# Editing a helical minibinder against a cupin barrel

The starting design is a 65-residue minibinder whose three helices lie against loops and neighboring strands of its target, a Cupin 2 conserved barrel domain-containing protein. All structures and binding changes described here are computed predictions, not experimental observations.

Target sequence: MTMISKDRDVAFHRKGWGYEKLMANSELYCGKLLVVETGLRCSIHFHKLKDETFYIQDGCIIMRVWEDDSHGWPTGPMVFLEEFPNIEHGSEFLMEKGDRLVIPPNTPHQFIGVDAQSTIIEISTQHFEDDSYRIQKGD

Starting binder sequence: SEEEKKRKEKAYKKLKNKSYKKLKKQQKILKEALEFVEKHGQNPKLARNIKLVLEVIKELMEEKQ

This is the structural model for those sequences.
């Protein structure tokens, strides 16, 4: 069934680093618009189910990614940071307008706003609210 | 230049209502980002854009002290 949704009716979530809009979330796919303020960061987190691609529509970010899981990642949101002293040892990717990066499941990551404002399109499999595992709180 | 002036005006609009504490955090993160960008030496325009934002943050922090 074809439906129109007005911008004012789109699910909107204010974050410490900016905001996100949930453009689509079905059993087949999810799309989010992420607007990131300069010098602010989302949480360091991973998903067990979601497979996602970040596309930079405008601005610039640094994406931090932790692909080495030989030490195990925390399994819950109550992980104390002192138990993971090397959390800063990740790969950093400079992403500019037009760049994209795939983040498969079980891959901790964090984006950091670099330009005055940055706009990211997140393309992914279905989003579930209980599929986010926070390792470190963001801004 | 006109482009740089527009970038500073955009940054000022986004940052003018931030607290001193918030601006100081953003400043630290952007200084680290600038070091990363300059270490890789491949994006002088981005490095300049970060410096422009840092200039705005410095001016705003001075205004709020």
């Amino acid at each position: 069934m074809t439906m129109i949704s007005k911008d004012r009716d789109v699910a909107f979530h204010r974050k410490g680093w900016g905001y996100e809009k949930l453009m689509a979330n079905s059993e087949l796919y999810c799309g989010k618009l992420l607007v990131v303020e300069t010098g602010l960061r989302c949480s360091i987190h991973f998903h067990k189910l979601k497979d996602e691609t970040f596309y930079i529509q405008d601005g610039c970010i640094i994406m931090r990614v932790w692909e080495d899981d030989s030490h195990g990642w925390p399994t819950g949101p109550m992980v104390f940071l002192e138990e993971f002293p090397n959390i800063e040892h990740g790969s950093e990717f400079l992403m500019e307008k037009g760049d994209r990066l795939v983040i498969p499941p079980n891959t901790p990551h964090q984006f950091i706003g670099v330009d005055a404002q940055s706009t990211i399109i997140e393309i992914s499999t279905q989003h579930f609210e209980d599929d986010s595992y926070r390792i470190q709180k963001g801004d | 230049s006109e482009e740089e002036k527009k970038r500073k005006e955009k940054a000022y609009k986004k940052l003018k209502n931030k607290s001193y504490k918030k601006l100081k955090k953003q400043q630290k993160i952007l200084k680290e980002a600038l070091e990363f960008v300059e270490k890789h030496g491949q994006n002088p325009k981005l490095a300049r854009n970060i410096k422009l934002v840092l200039e705005v943050i410095k001016e705003l922090m001075e205004e709020k002290q």

The binder's first helix reaches target Asp115 and Gln117. Its second runs along the target loop from Thr38 to Arg41 and on to Ile62, while its third meets target Cys60, Leu94 and Val114. Each design below makes one edit to the parent, meaning the best design so far, and only an edit that scores above the parent is carried forward.

## Along the target's loops

What happens when binder lysine 22 is changed to leucine?

The design is predicted to bind more tightly and becomes the parent. In the second helix, Lys22 rests against target Leu40, whereas leucine only grazes it, so added contact does not explain the gain. Removing a charge from a lysine-rich stretch may help instead.

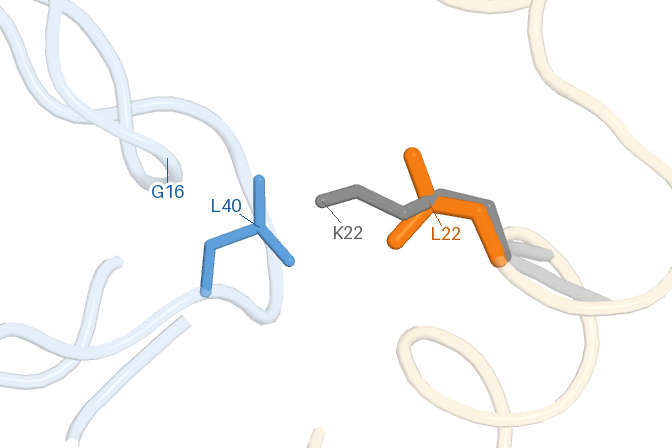
Lysine 22 to leucine is shown with the old side chain in gray, the new one in orange, and target Gly16 and Leu40 in blue. These views use one predicted model apiece and draw its polar contacts as dashes; a bond that most other predictions lack is treated as absent in the text.

How does alanine 11 to valine fare in the binder's first helix?

It is predicted to be severely damaging. Ala11 just brushes target Ala116, and with valine the binder cannot be placed reliably. The branched side chain may crowd the target, or it may unsettle the helix, which alanine generally supports better.

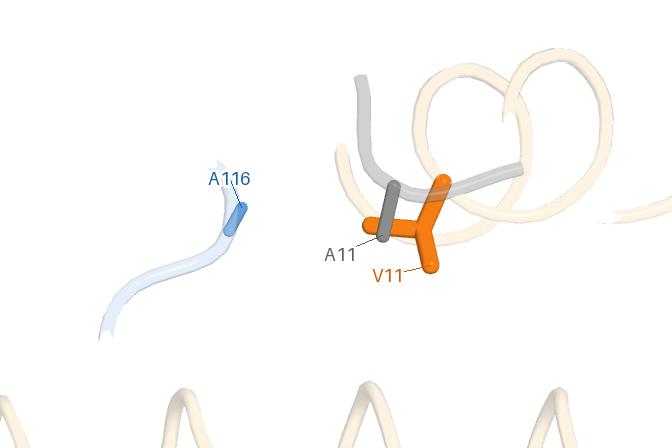
Alanine 11 to valine is shown beside target Ala116.

What follows from leucine 30 to arginine in the binder's second helix?

Predicted affinity decreases sharply. Leu30 nestles against target Thr38, Gly39 and Val114, while the arginine design has no dependable bound arrangement. A long, charged side chain probably suits this largely nonpolar patch poorly.

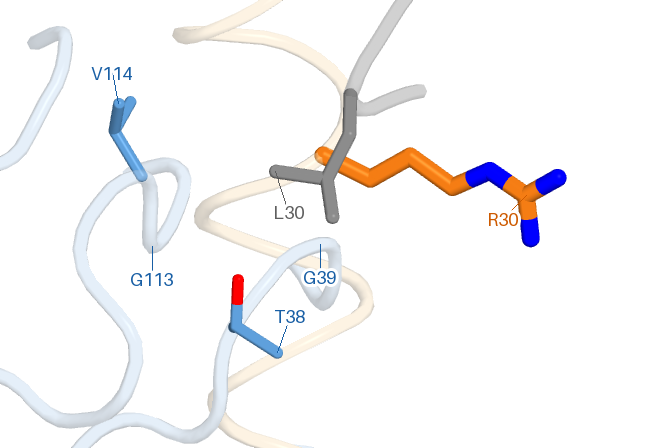
Leucine 30 to arginine is laid onto the parent's pose, with target Thr38, Gly39, Gly113 and Val114.

What does glutamate 4 to aspartate do near the binder's start?

The design scores below the parent. Neither residue keeps a lasting contact with the target, so the interface offers no explanation. Aspartate's weaker tendency to form helices is one possible cause.

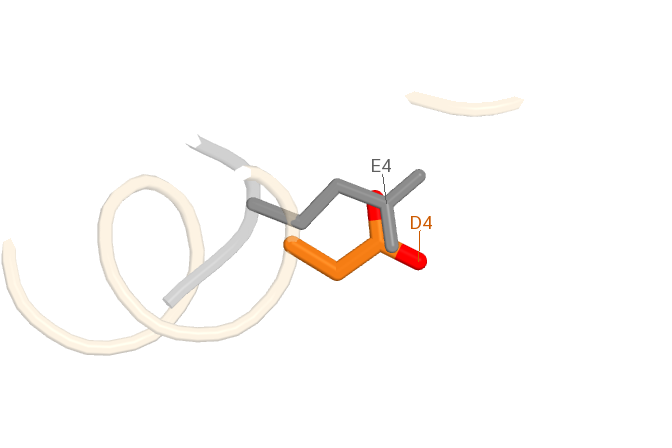
Glutamate 4 to aspartate is shown with no target residue near enough to draw.

How does the binder respond to lysine 14 to tryptophan?

It is predicted to bind much more weakly. Lys14, in the first helix, lies against target Gln117 and hydrogen bonds to it. Tryptophan still touches Gln117, adds contact with target Glu37, and hydrogen bonds to the backbone of target Ala116 instead. Those contacts look useful, but accommodating a large, rigid ring among polar residues may cost more than they return.

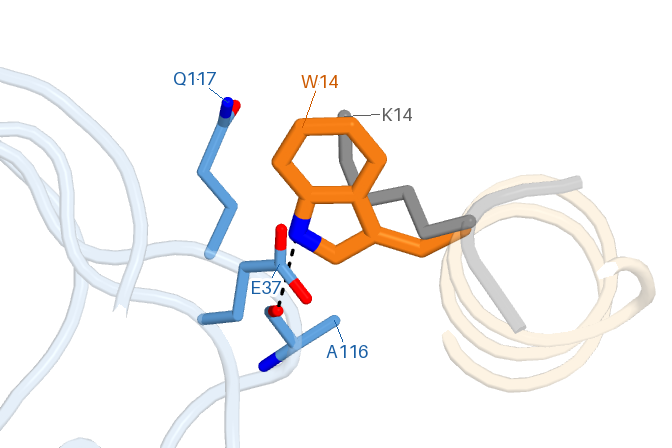
Lysine 14 to tryptophan is shown with target Glu37, Ala116 and Gln117.

What if binder leucine 30 is changed to aspartate?

This edit is expected to reduce affinity greatly. Leucine's fit against target Thr38, Gly39 and Val114 gives way to an uncertain placement of the binder. Aspartate offers little nonpolar surface, and shielding its charge from water is probably costly.

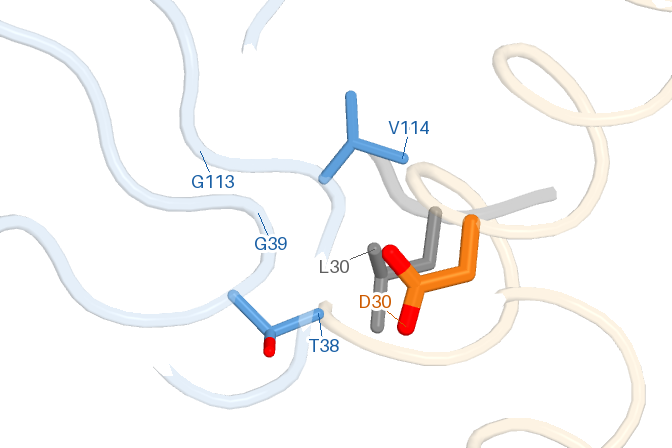
Leucine 30 to aspartate is shown with target Thr38, Gly39, Gly113 and Val114.

What is the effect of lysine 25 to leucine in the binder's second helix?

The design scores far below the parent. Lys25 forms a salt bridge, a pairing of opposite charges, with target Asp139. Leucine cannot do this, and no trustworthy complex emerges, which suggests that the pairing helps position the helix.

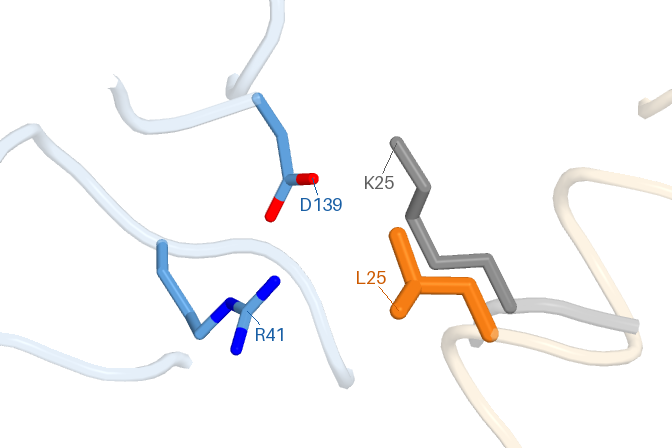
Lysine 25 to leucine is shown near target Arg41 and Asp139.

How does binder leucine 30 to phenylalanine turn out?

It is predicted to be strongly damaging. The binder no longer settles convincingly on the target. Phenylalanine is hydrophobic like leucine, so shape is the likelier problem: its broad ring may not fit where leucine meets target Thr38, Gly39 and Val114.

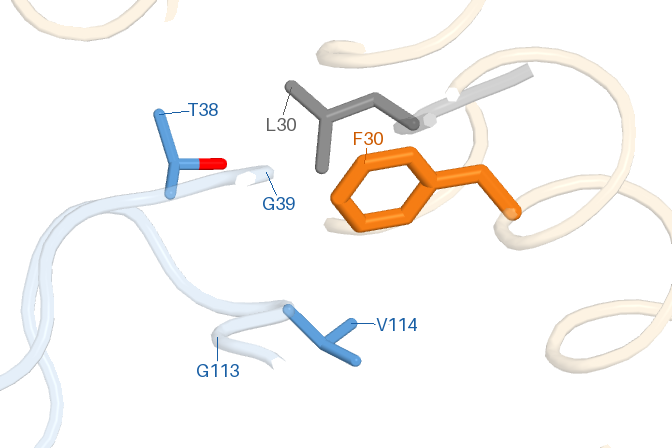
Leucine 30 to phenylalanine is shown with target Thr38, Gly39, Gly113 and Val114.

What about lysine 18 to arginine, in the loop after the binder's first helix?

Predicted affinity decreases. Lys18 pairs with target Glu37 while sitting near the like charge of target Arg14. Arginine keeps the salt bridge, so the contacts leave the decline unexplained.

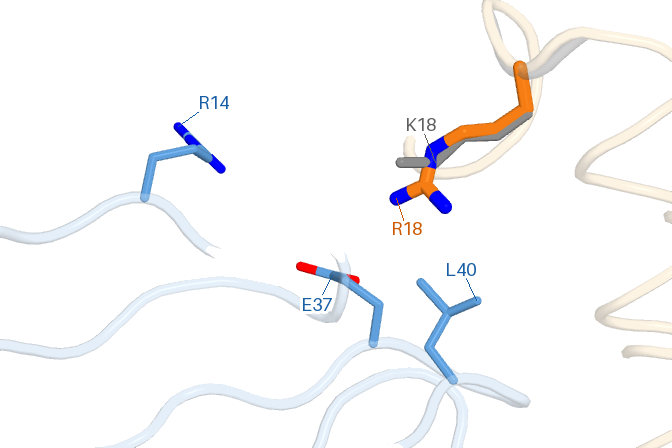
Lysine 18 to arginine is shown among target Arg14, Glu37 and Leu40.

What comes of changing binder leucine 30 to alanine?

The design is predicted to bind far more weakly, and its position on the target is unresolved. A methyl group probably cannot fill the space beside target Thr38, Gly39 and Val114. Together with the arginine, aspartate and phenylalanine designs, this suggests that both leucine's size and its nonpolar character matter.

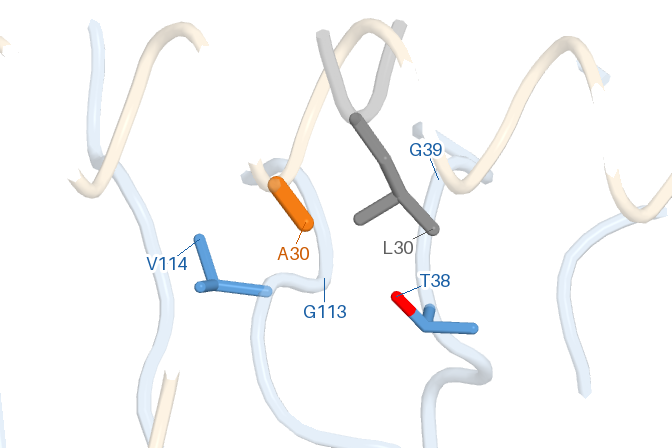
Leucine 30 to alanine is shown with target Thr38, Gly39, Gly113 and Val114.

How does isoleucine 29 to threonine fare in the binder's second helix?

It is expected to enhance affinity, and Thr29 joins Leu22 in the parent. Ile29 leans on target Gly39 and Arg41. Threonine stays against Gly39 and hydrogen bonds to Arg41, so a polar group may suit these surroundings better than pure hydrocarbon.

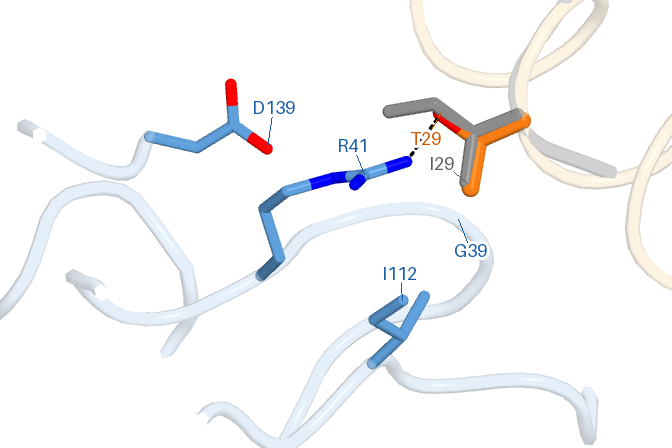
Isoleucine 29 to threonine is shown with target Gly39, Arg41, Ile112 and Asp139.

What happens when binder lysine 14 is changed to arginine?

The edit is predicted to be tolerated, without a gain, so lysine stays. Arginine remains against target Gln117 but lacks lysine's hydrogen bond to it, suggesting that the bond contributes little.

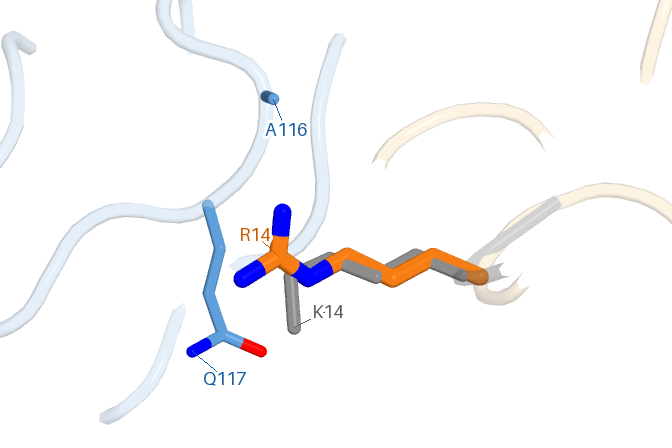
Lysine 14 to arginine is shown beside target Ala116 and Gln117.

## Across the target's strands and adjoining loops

What does isoleucine 50 to methionine do in the binder's third helix?

Predicted affinity is essentially unchanged, and the parent stands. Both side chains contact target Val114, which seems to accept either nonpolar shape. Elsewhere, binder Arg7 loses its salt bridge to target Asp115 with no evident net cost.

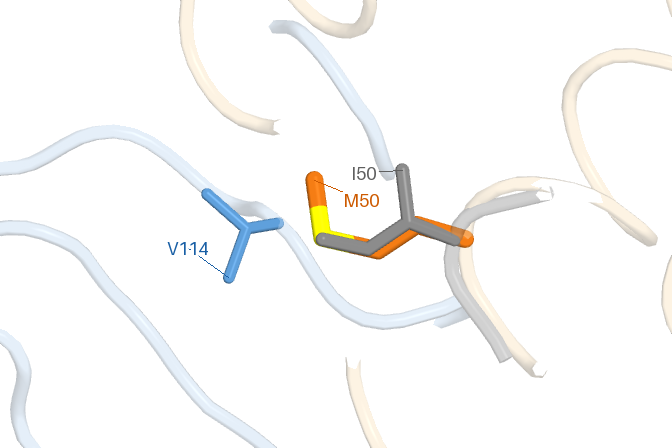
Isoleucine 50 to methionine is shown next to target Val114.

And leucine 46 to isoleucine, in the same helix?

This edit is predicted to be advantageous and is carried forward with Leu22 and Thr29. Leu46 contacts target Cys60 and Leu94. Isoleucine keeps both and also reaches target Glu96, although binder Ile50 parts from target Val114. Branching nearer the backbone may match this strand surface more closely.

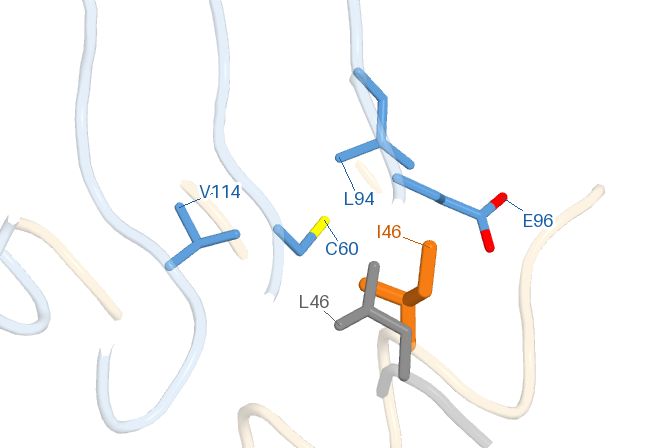
Leucine 46 to isoleucine is shown with target Cys60, Leu94, Glu96 and Val114.

How does the binder respond to lysine 14 to asparagine?

The design scores about level with the parent and is not kept. Asparagine gives up the hydrogen bond to target Gln117 and only skims that residue and Ala116. Binder Lys10 comes against Gln117, perhaps compensating, while binder Thr29 loses a hydrogen bond that it makes in this parent to the backbone of target Gly39. The earlier tryptophan result thus seems more a matter of bulk than of lost charge.

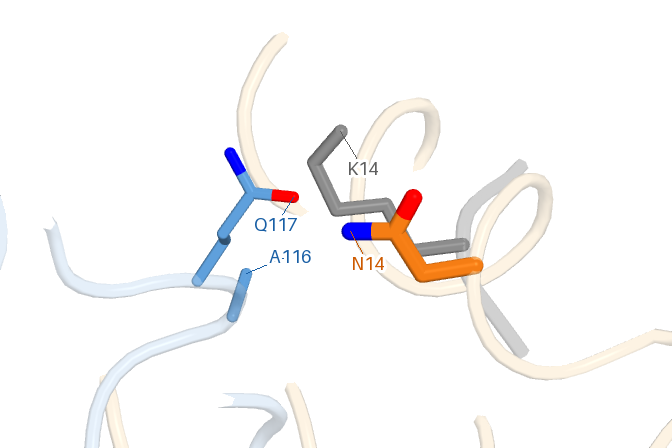
Lysine 14 to asparagine is shown beside target Ala116 and Gln117.

What follows from binder threonine 29 to asparagine?

It is predicted to be tolerated, and threonine remains. Asparagine preserves the contact and backbone hydrogen bond with target Gly39, touches target Ile112 and Arg41, and hydrogen bonds to the latter. Binder Lys25 and Ile50 gain contacts, while binder Gln26 draws away from target Gly39 and binder Ala33 from target Val114. These shifts may cancel out.

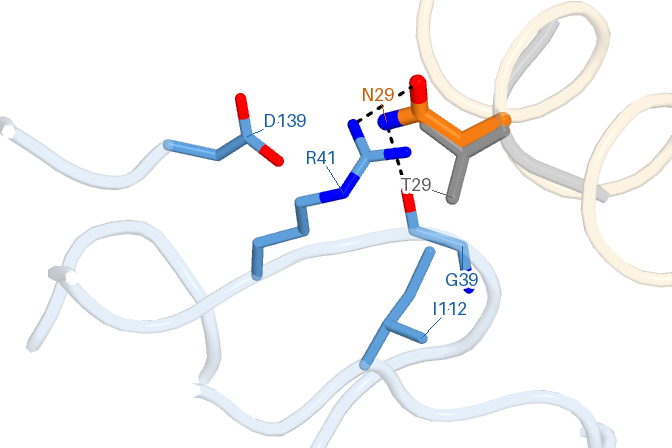
Threonine 29 to asparagine is shown with target Gly39, Arg41, Ile112 and Asp139.

What is the effect of valine 37 to methionine in the binder's second helix?

It is expected to reduce affinity. Either residue meets target Leu94, but with methionine, binder Leu30 loses touch with target Thr38 while binder Ile50 regains target Val114. The longer side chain may nudge the helix out of its preferred seat.

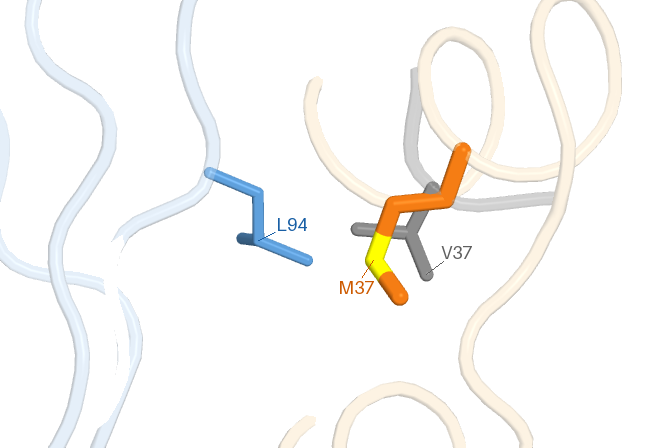
Valine 37 to methionine is shown next to target Leu94.

How does lysine 10 to methionine turn out in the binder's first helix?

Predicted affinity hardly moves, so the parent is retained. Lys10 forms a salt bridge with target Asp58, whereas methionine makes only glancing contact with target Ala116. This charge pair appears dispensable.

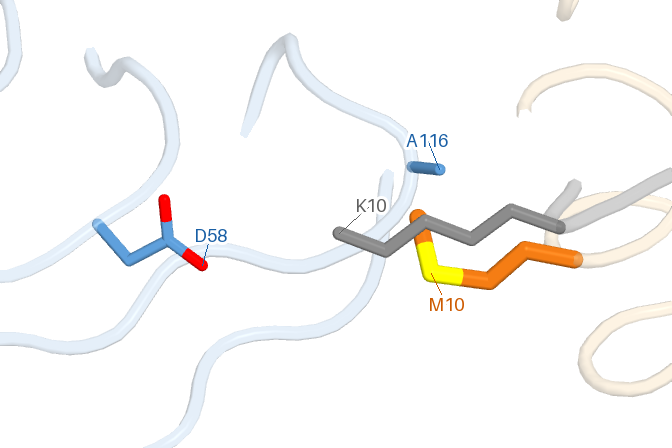
Lysine 10 to methionine is shown with target Asp58 and Ala116.

What comes of phenylalanine 36 to asparagine in the binder's second helix?

The design is predicted to bind much more weakly. Phe36 covers target Ile62 and Glu92, while asparagine offers only a hydrogen bond to Glu92. Binder Ala33 and Val53 also lose their contacts with target Val114 and Ala116, respectively. A polar bond apparently cannot replace the ring's broad nonpolar surface.

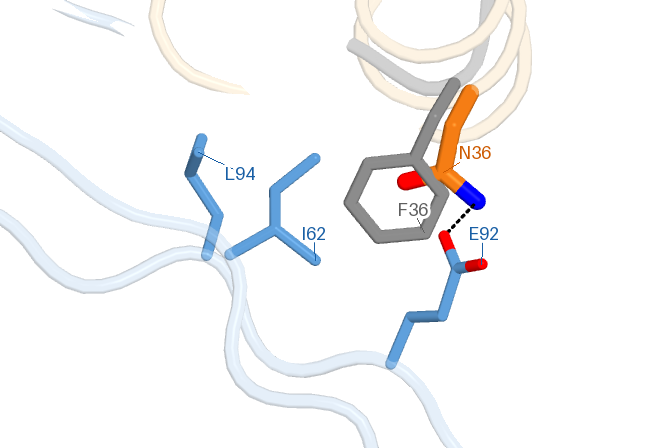
Phenylalanine 36 to asparagine is shown with target Ile62, Glu92 and Leu94.

## The whole interface

The best design combines lysine 22 to leucine, isoleucine 29 to threonine and leucine 46 to isoleucine. It scores far above the starting design, and its interface is predicted with confidence.

Final binder sequence: SEEEKKRKEKAYKKLKNKSYKLLKKQQKTLKEALEFVEKHGQNPKIARNIKLVLEVIKELMEEKQ

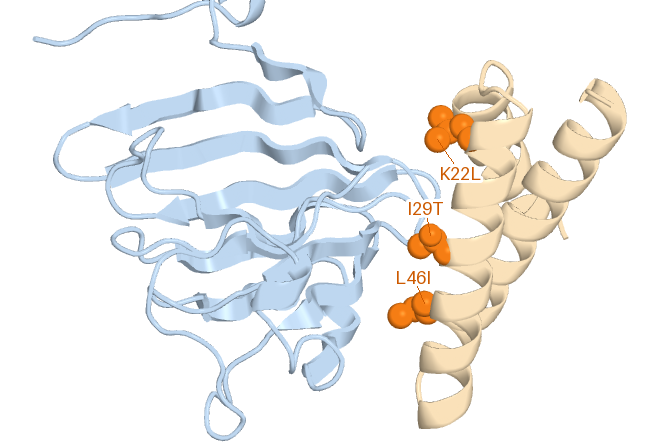
The final complex is shown with the target in pale blue, the binder in pale orange, and side chains that differ from the start as orange spheres.

The predictions favor a binder anchored through its second helix, with leucine at 30 against target Thr38, Gly39 and Val114, a large nonpolar ring at 36 over target Ile62, and a positive charge at 25 facing target Asp139. Around these, they prefer a small polar residue at binder position 29, isoleucine at 46 against the target's strands, and leucine over lysine at 22. Binder positions 10, 14 and 50 allow some variation.

The same predictions argue against charge or a change of size at binder position 30, against added bulk such as valine at 11, tryptophan at 14 or methionine at 37, and against even the conservative aspartate at 4 and arginine at 18. They favor closely fitted nonpolar side chains at the center of the interface, with polar groups placed where the target offers a partner.